Mutating a minibinder against a bacterial FAD-dependent oxidoreductase

The binder covers a surface where strands and a loop lie beside a helix, presenting aromatic, aliphatic and positively charged side chains. This surface belongs to a bacterial protein annotated as FAD-dependent oxidoreductase 2 FAD-binding domain-containing protein, and the binder is a helical miniprotein of 92 residues. All structures and outcomes here are computed predictions, and none has been checked by experiment.

Target sequence: MRHYDVIIVGGGPAGSACAAQLTASGMKTAVLDLAEFPRLKLCAGWVTPEVLDNLDIEPKHYPYRLNTFEKLRIHIKGLAFNVKTTQHSIRRFEFDNFLLNRCGADIFNHNVKNIQRQNGKYLVDDRFSGDFLIGAGGTRCPVYRTFFRALNPRAKERQIVAYELEFPYEWNDPRCHLWFIENNLPGYSWYVPKKNGYLNCGVGGFADKIKSNGDDIKKHWEQLVHKLESLSMVTGWKSGDAHGYSYFMRSNIDTLRSDNAFIIGDAAGLATLDLGEGIGPAVQSARLATDAIMGETEYSLNTIHAYSPIKPWLRKWLEGRLTKKMLRKKRREDINSAVAH

Starting binder sequence: MKFLNKNLDEEEREEAKEALKQMRKRAKEFLEEEKKGNVSDEDVINLGEDLAPVFEKYFNEPGKEIARDFMDNPTEDSARKFFEEFMKIIEQ

Computed backbone of the complex, before any changes:
Amino acid sequence: MRHYDVIIVGGGPAGSACAAQLTASGMKTAVLDLAEFPRLKLCAGWVTPEVLDNLDIEPKHYPYRLNTFEKLRIHIKGLAFNVKTTQHSIRRFEFDNFLLNRCGADIFNHNVKNIQRQNGKYLVDDRFSGDFLIGAGGTRCPVYRTFFRALNPRAKERQIVAYELEFPYEWNDPRCHLWFIENNLPGYSWYVPKKNGYLNCGVGGFADKIKSNGDDIKKHWEQLVHKLESLSMVTGWKSGDAHGYSYFMRSNIDTLRSDNAFIIGDAAGLATLDLGEGIGPAVQSARLATDAIMGETEYSLNTIHAYSPIKPWLRKWLEGRLTKKMLRKKRREDINSAVAH
Amino acid sequence: MKFLNKNLDEEEREEAKEALKQMRKRAKEFLEEEKKGNVSDEDVINLGEDLAPVFEKYFNEPGKEIARDFMDNPTEDSARKFFEEFMKIIEQ
Repeated sequence: MRHYDVIIVGGGPAGSACAAQLTASGMKTAVLDLAEFPRLKLCAGWVTPEVLDNLDIEPKHYPYRLNTFEKLRIHIKGLAFNVKTTQHSIRRFEFDNFLLNRCGADIFNHNVKNIQRQNGKYLVDDRFSGDFLIGAGGTRCPVYRTFFRALNPRAKERQIVAYELEFPYEWNDPRCHLWFIENNLPGYSWYVPKKNGYLNCGVGGFADKIKSNGDDIKKHWEQLVHKLESLSMVTGWKSGDAHGYSYFMRSNIDTLRSDNAFIIGDAAGLATLDLGEGIGPAVQSARLATDAIMGETEYSLNTIHAYSPIKPWLRKWLEGRLTKKMLRKKRREDINSAVAH
Repeated sequence: MKFLNKNLDEEEREEAKEALKQMRKRAKEFLEEEKKGNVSDEDVINLGEDLAPVFEKYFNEPGKEIARDFMDNPTEDSARKFFEEFMKIIEQ
């Protein structure tokens, strides 16, 4: 039996950020992840300057280089314009590995199956015990499933489904493109150039609305593929290698801690209410959960930013045109159904 | 084009001209569908919401305020008022 002050389930940005802070504070910490790193992780890979600052990453010292956008190219049903912002793109493959390798914790390639709470400690697969337990294992996190499923239930209307591919490509358009509501997608698609000759393309939207419309995300992926090829933005690629994933947008349920167990990042369903971004909330929740373990603050939902750092008018538009419409309760759907008939 | 923001650079002015062309096209298509009785209240609201970013990006401050007023309370009535203001501006 290996004994730790803190056991962290998941070695992504949330888990590795926690581990770095806890080990720097002198706590004996383990990170358990089912994958050997580096590993592929599906994500558009946007990070903000604030995220890098919270991780103590100076951009010039990041070993894989950052691709920096000073503008986003926004498309709304044929209308196109630029929005000033500062965003960086990274590849999760190397980003997550960098963060994990520098965190200072003991790292185990271990697939967590069973977690028990006994005598004020957490026992993980009869192999590890800890005084604190942090669920940082993404949407399917075993800490979430064991201790939080009833206390912080997922809401199907908040589920985002995505389909994406990240691949070697010498892109000729340096712009980060977002296409909103293309072909009635309740969401958006993206084209994200990255340093070192990589490109990430994807499509995502509200899973419940896609399903209720008799649609599927793979059809929207195929439509994006056709568009990108017809515009000569991407050619000669293995678009059939794309993969699907899902996660949850932030809810109002504030149960993120139970006894000495915590959930952070996508395990807590913290994606932003405007762009559905997960890395920012993951890093922020990691710091806040660690502060709570150290007895400095309480860990609660209202201390985690709900929105991406985009222009206020664009956030308002995204909320009004997409998020609020897609999250409207059953009563509105019942009214709309009755009118349509 | 007195309704455009005076501080747009040349590239932004060209972007605005193209956006206005597409907005006029969308407006014409909407009016044709309305004559056919094919327009719901939600369609009117969606049109207004899709036009509002162009106002925010390229229009002068009075134009931006028109779009902001609509977006603060997006109803069929406010969307129709917004669309009427848009048509007055682009038909000059």

Each variant is made from the best design so far and compared with it. Mutations are always in the binder.

Variant 1. What does E49L/K81E do? Binder E49, in helix 2, touches target R321 and forms a salt bridge with K325 and a backbone hydrogen bond to W317; binder K81 has no lasting contact. Result: Predicted affinity decreases. The binder sits differently, with L49 against target I76, L79 and W317. Leucine may draw it toward that hydrophobic patch, though the mutations are not tested separately.

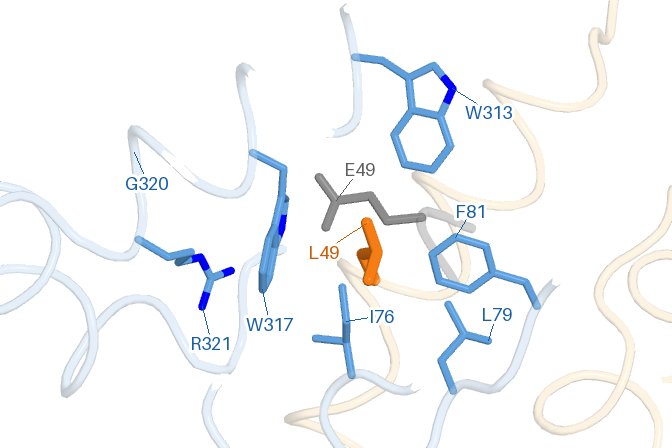
E49L is shown with the old side chain gray, the new one orange and target residues, including I76, L79, W317 and R321, blue. Only one of the repeated predictions is pictured each time, with dashes for its possible hydrogen bonds; some don't hold up in repeat predictions, and the text doesn't count them.

Variant 2. How does D72W fare, replacing a helix 3 aspartate that pairs with target K316? Result: It is strongly disfavored by the calculation, and the binder cannot be placed reliably. Tryptophan cannot form the salt bridge, which is a likely cause.

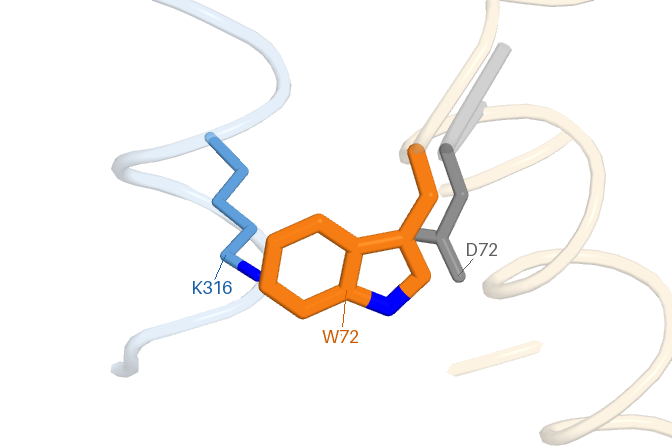
D72W is shown beside target K316.

Variant 3. What follows from E15Y/N46Y? Binder E15 hydrogen-bonds to target N82, while binder N46 rests against target R321 and hydrogen-bonds to K325. Result: The variant is predicted to bind much more weakly. No dependable complex emerges; the rings may fit poorly where smaller polar groups sat, but either mutation could be responsible.

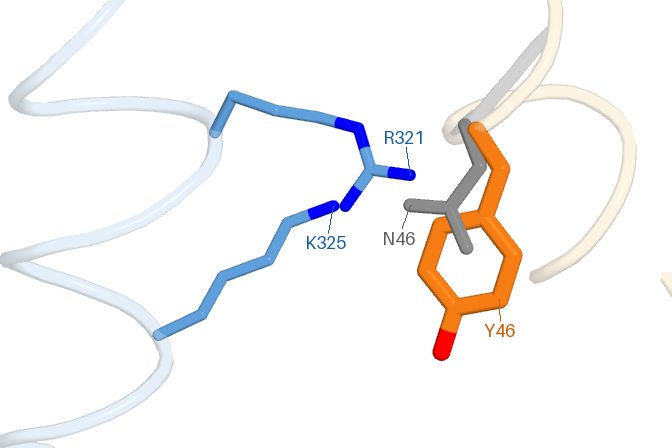
N46Y is overlaid on the earlier pose, near target R321 and K325.

Variant 4. What about N46Q/D72Y, which lengthens the amide touching target R321 and K325 and replaces the acid paired with K316? Result: It comes out far behind in the prediction, with its placement uncertain. Losing the D72 charge may be enough to explain this, so the effect of glutamine is unknown.

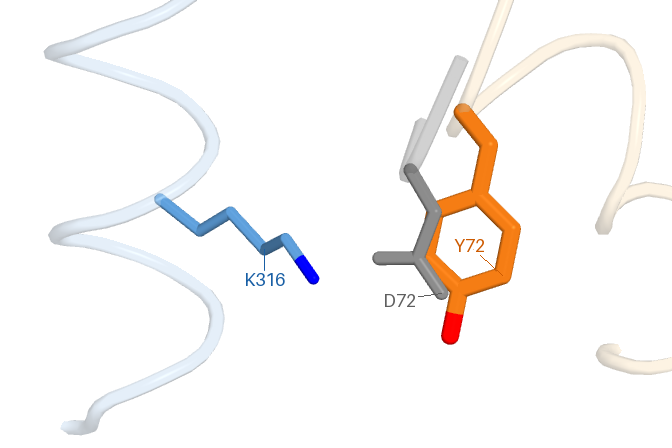
D72Y is overlaid on the earlier pose, beside target K316.

Variant 5. What does N46W do alone, at the position contacting target R321 and K325? Result: Predicted affinity decreases sharply, and no clear binding arrangement is found. The indole may be too bulky here, or the asparagine's hydrogen bond may be missed.

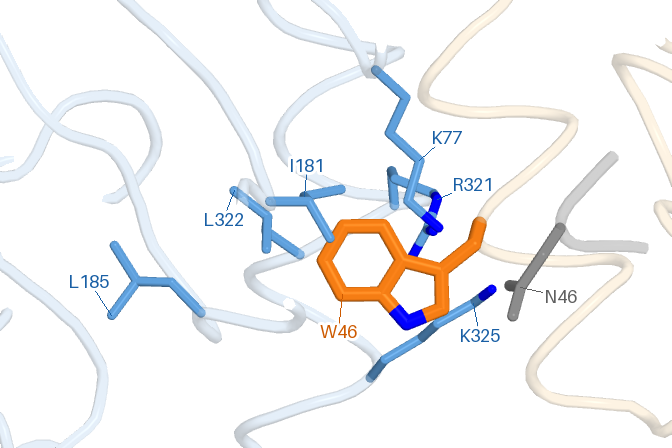
N46W is laid onto the earlier pose, with target residues including R321, L322 and K325.

Variant 6. Does A19Q matter, given that this helix 1 alanine only grazes target L79? Result: Predicted affinity is essentially unchanged, and the mutation is not kept. Q19 lies against target L79 and A80 and hydrogen-bonds to the A80 backbone, while binder D50, P53 and M71 gain contacts with the target helix. These additions do not explain the level outcome.

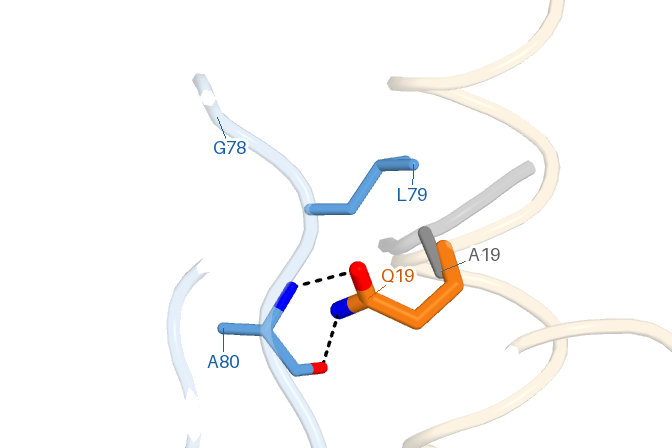
A19Q is shown with target G78, L79 and A80.

Variant 7. What happens with E49R/D72I, replacing the acids paired with target K325 and K316? Result: The pair is predicted to weaken binding greatly, leaving no trustworthy pose. Removing both acids and adding an arginine probably suits this positively charged helix poorly.

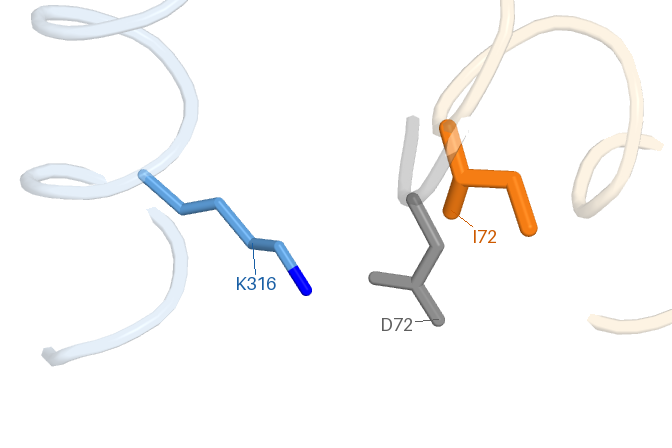
D72I is laid onto the earlier pose, next to target K316.

Variant 8. How does D72M fare, putting a flexible side chain in place of the salt bridge to target K316? Result: The calculation strongly disfavors it and cannot settle on a placement. Methionine and tryptophan differ in shape yet share this outcome, pointing to the lost charge.

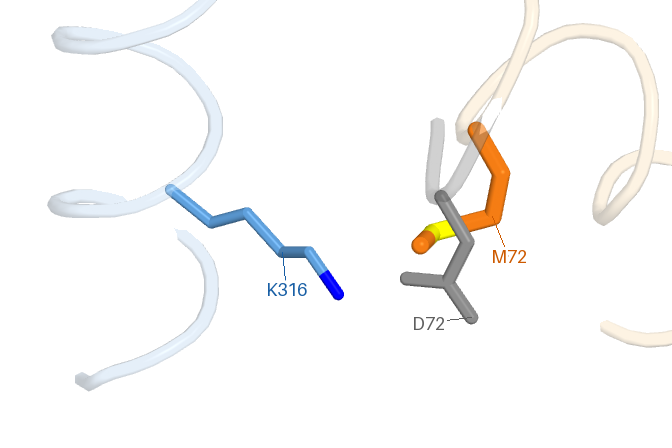
D72M is superimposed on the earlier pose, near target K316.

Variant 9. What is the effect of E42R/D50S? Binder E42 pairs with target K325, and binder D50 pairs with target R321 while touching I76. Result: The variant is predicted to bind more weakly. R42 sits near the like charge of target R321, and S50 only brushes K77 and L79. Binder N46 loses its contacts and E49 its salt bridge, suggesting a disrupted polar network.

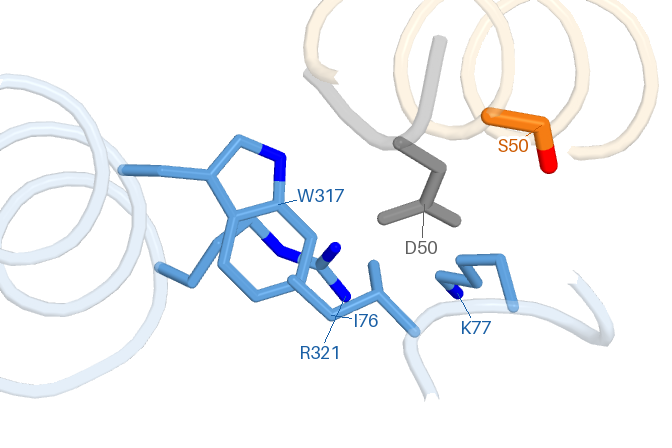
D50S is shown among target I76, K77, W317 and R321.

Variant 10. What does E15Y/K57M do, when binder E15 hydrogen-bonds to target N82 and binder K57 to that residue's backbone? Result: Predicted affinity decreases steeply, and the pose is unresolved. E15Y also appears in variant 3, which makes it a suspect, but it is never tested alone.

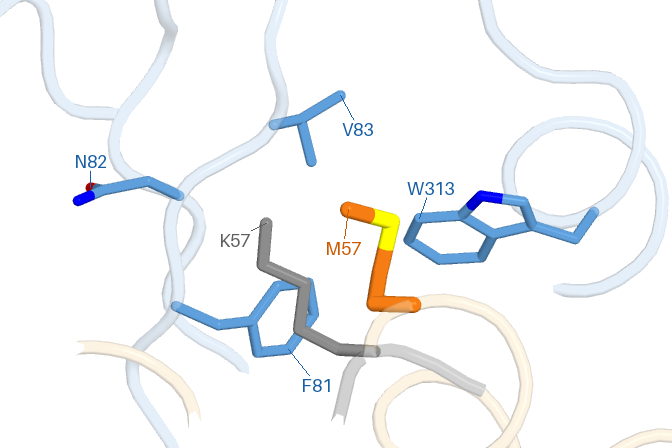
K57M is shown with target F81, N82, V83 and W313.

Variant 11. How does E49Y fare, replacing the glutamate that contacts target W317 and R321 and pairs with K325? Result: It is predicted to bind much more tightly and becomes the best design so far. Y49 keeps the backbone hydrogen bond and lies against target W317, G320 and R321. Glycine has no side chain, so the ring probably fills space over G320, more than repaying the lost salt bridge in a way leucine apparently does not. Binder P53 gains contact with target W313 and M71 with K316, while binder D50 and Y58 lose packing against I76 and F81.

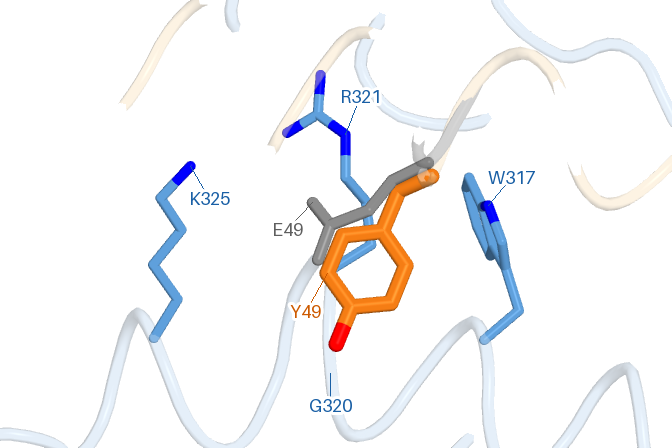
E49Y is shown with target W317, G320, R321 and K325.

Variant 12. With Y49 carried forward, what does E42D/D50E do, shortening the acid paired with target K325 and lengthening the one paired with R321? Result: It falls far behind in the prediction. D42 only skims target K329 and R332, E50 pairs with K77 instead, and binder N46 stops resting on R321. Despite new helix 1 contacts, preserving charge is not enough, so reach appears to matter.

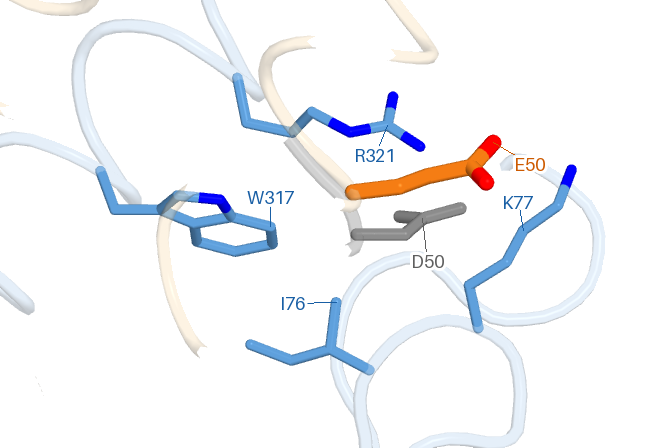
D50E is shown amid target I76, K77, W317 and R321.

Variant 13. What about E56N/Y58L, where binder E56 leans on target W313 and binder Y58 lightly meets A80 and F81? Result: The pair is disfavored by the calculation. N56 still touches target W313 and adds a hydrogen bond, but L58 has no persistent contact, and binder R26 approaches the like charge of target K77. Either change may outweigh the new bond.

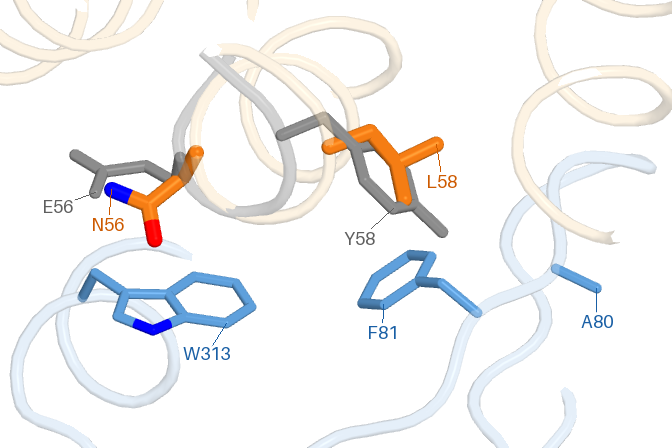
E56N/Y58L is shown with target A80, F81 and W313.

Variant 14. What comes of N46E/M71F? Binder N46 contacts target R321 and K325, and binder M71 lies against K316 and W317. Result: Much weaker binding is predicted. E46 trades the hydrogen bond to target K325 for a salt bridge with R321, F71 keeps the same neighbours, and binder V54 loses target L79. The contacts do not readily account for so large a drop.

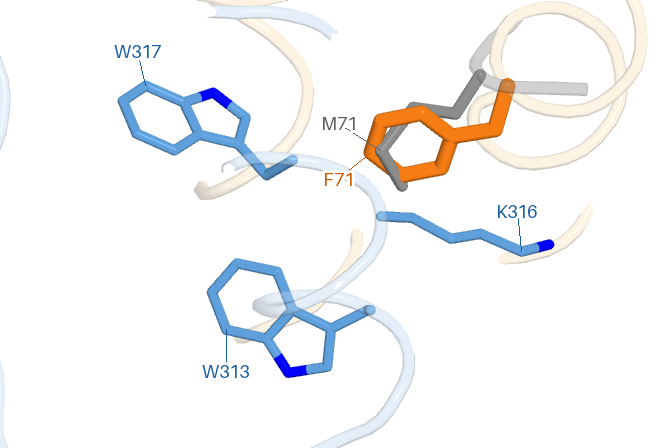
M71F is shown beside target W313, K316 and W317.

Variant 15. How does K57A/Y58F fare? Binder K57 touches target F81 and hydrogen-bonds to the N82 backbone, while binder Y58 just reaches A80 and F81. Result: Predicted affinity increases, and both mutations join the best design so far. A57 and F58 both rest on target F81, and binder D50 gains a salt bridge with K77. Shedding a charge and a hydroxyl may suit this hydrophobic spot, though neither mutation can be credited alone.

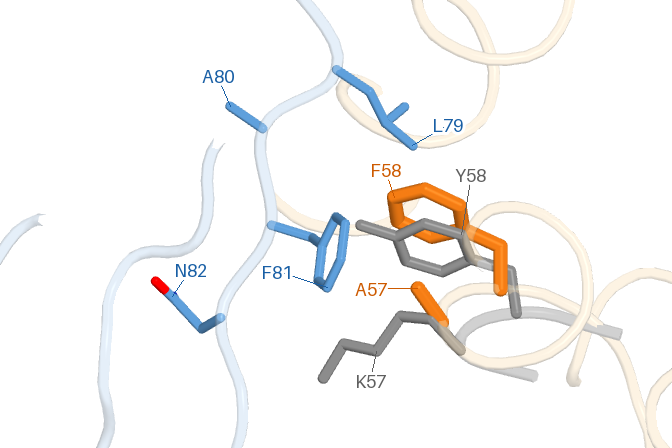
K57A/Y58F is shown with target L79, A80, F81 and N82.

Variant 16. What does Y49F/E56Y do, taking the hydroxyl off the ring at target W317, G320 and R321 and replacing the glutamate beside W313? Result: It is predicted to weaken binding considerably. Both new residues keep their predecessors' contacts, but binder D50 loses its salt bridge with target K77. The hydroxyl or the acid may matter; the contacts leave the cause unclear.

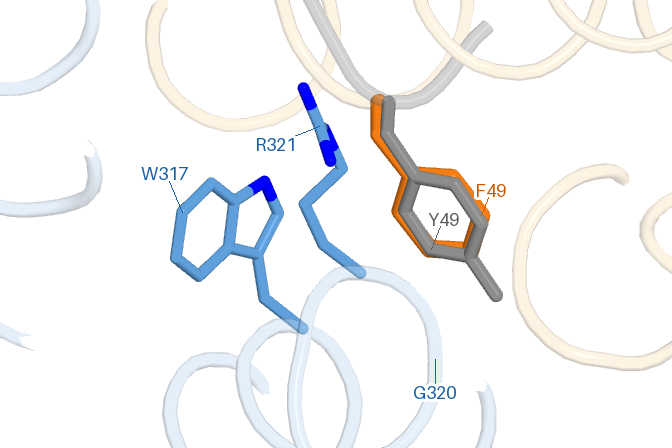
Y49F is shown with target W317, G320 and R321.

The best design overall is E49Y/K57A/Y58F, which comes out far ahead of the start in the prediction and has a confidently modelled interface.

Final binder sequence: MKFLNKNLDEEEREEAKEALKQMRKRAKEFLEEEKKGNVSDEDVINLGYDLAPVFEAFFNEPGKEIARDFMDNPTEDSARKFFEEFMKIIEQ

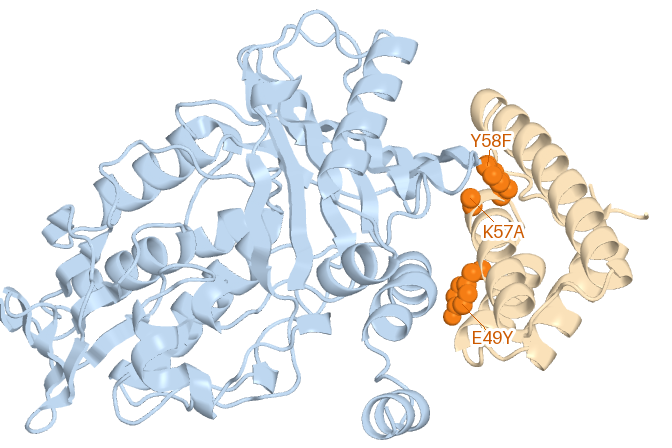
The whole final complex is shown with the target pale blue, the binder pale orange and side chains that differ from the start as orange spheres.

What does this target want from a binder? The predictions favor a hydrophobic centre carried by helix 2. Tyrosine at binder position 49, against target W317, G320 and R321, is the clearest preference. Binder P53 spans target I76, F81, W313 and W317, and the nonpolar pair A57 and F58 meets F81. Binder A19 and V54 cover target L79, E56 meets W313, and M71 lies against K316 and W317.

Around that centre, the favored design sets acids against basic residues: binder D72 with target K316, E42 with K325, D50 with K77 and E15 with R73. Only D72 is probed by single mutations. The predictions argue against hydrophobic replacements at 72 and large rings at 46 and, on the evidence of paired mutations, against changing the charge or length of the acids at 42 and 50.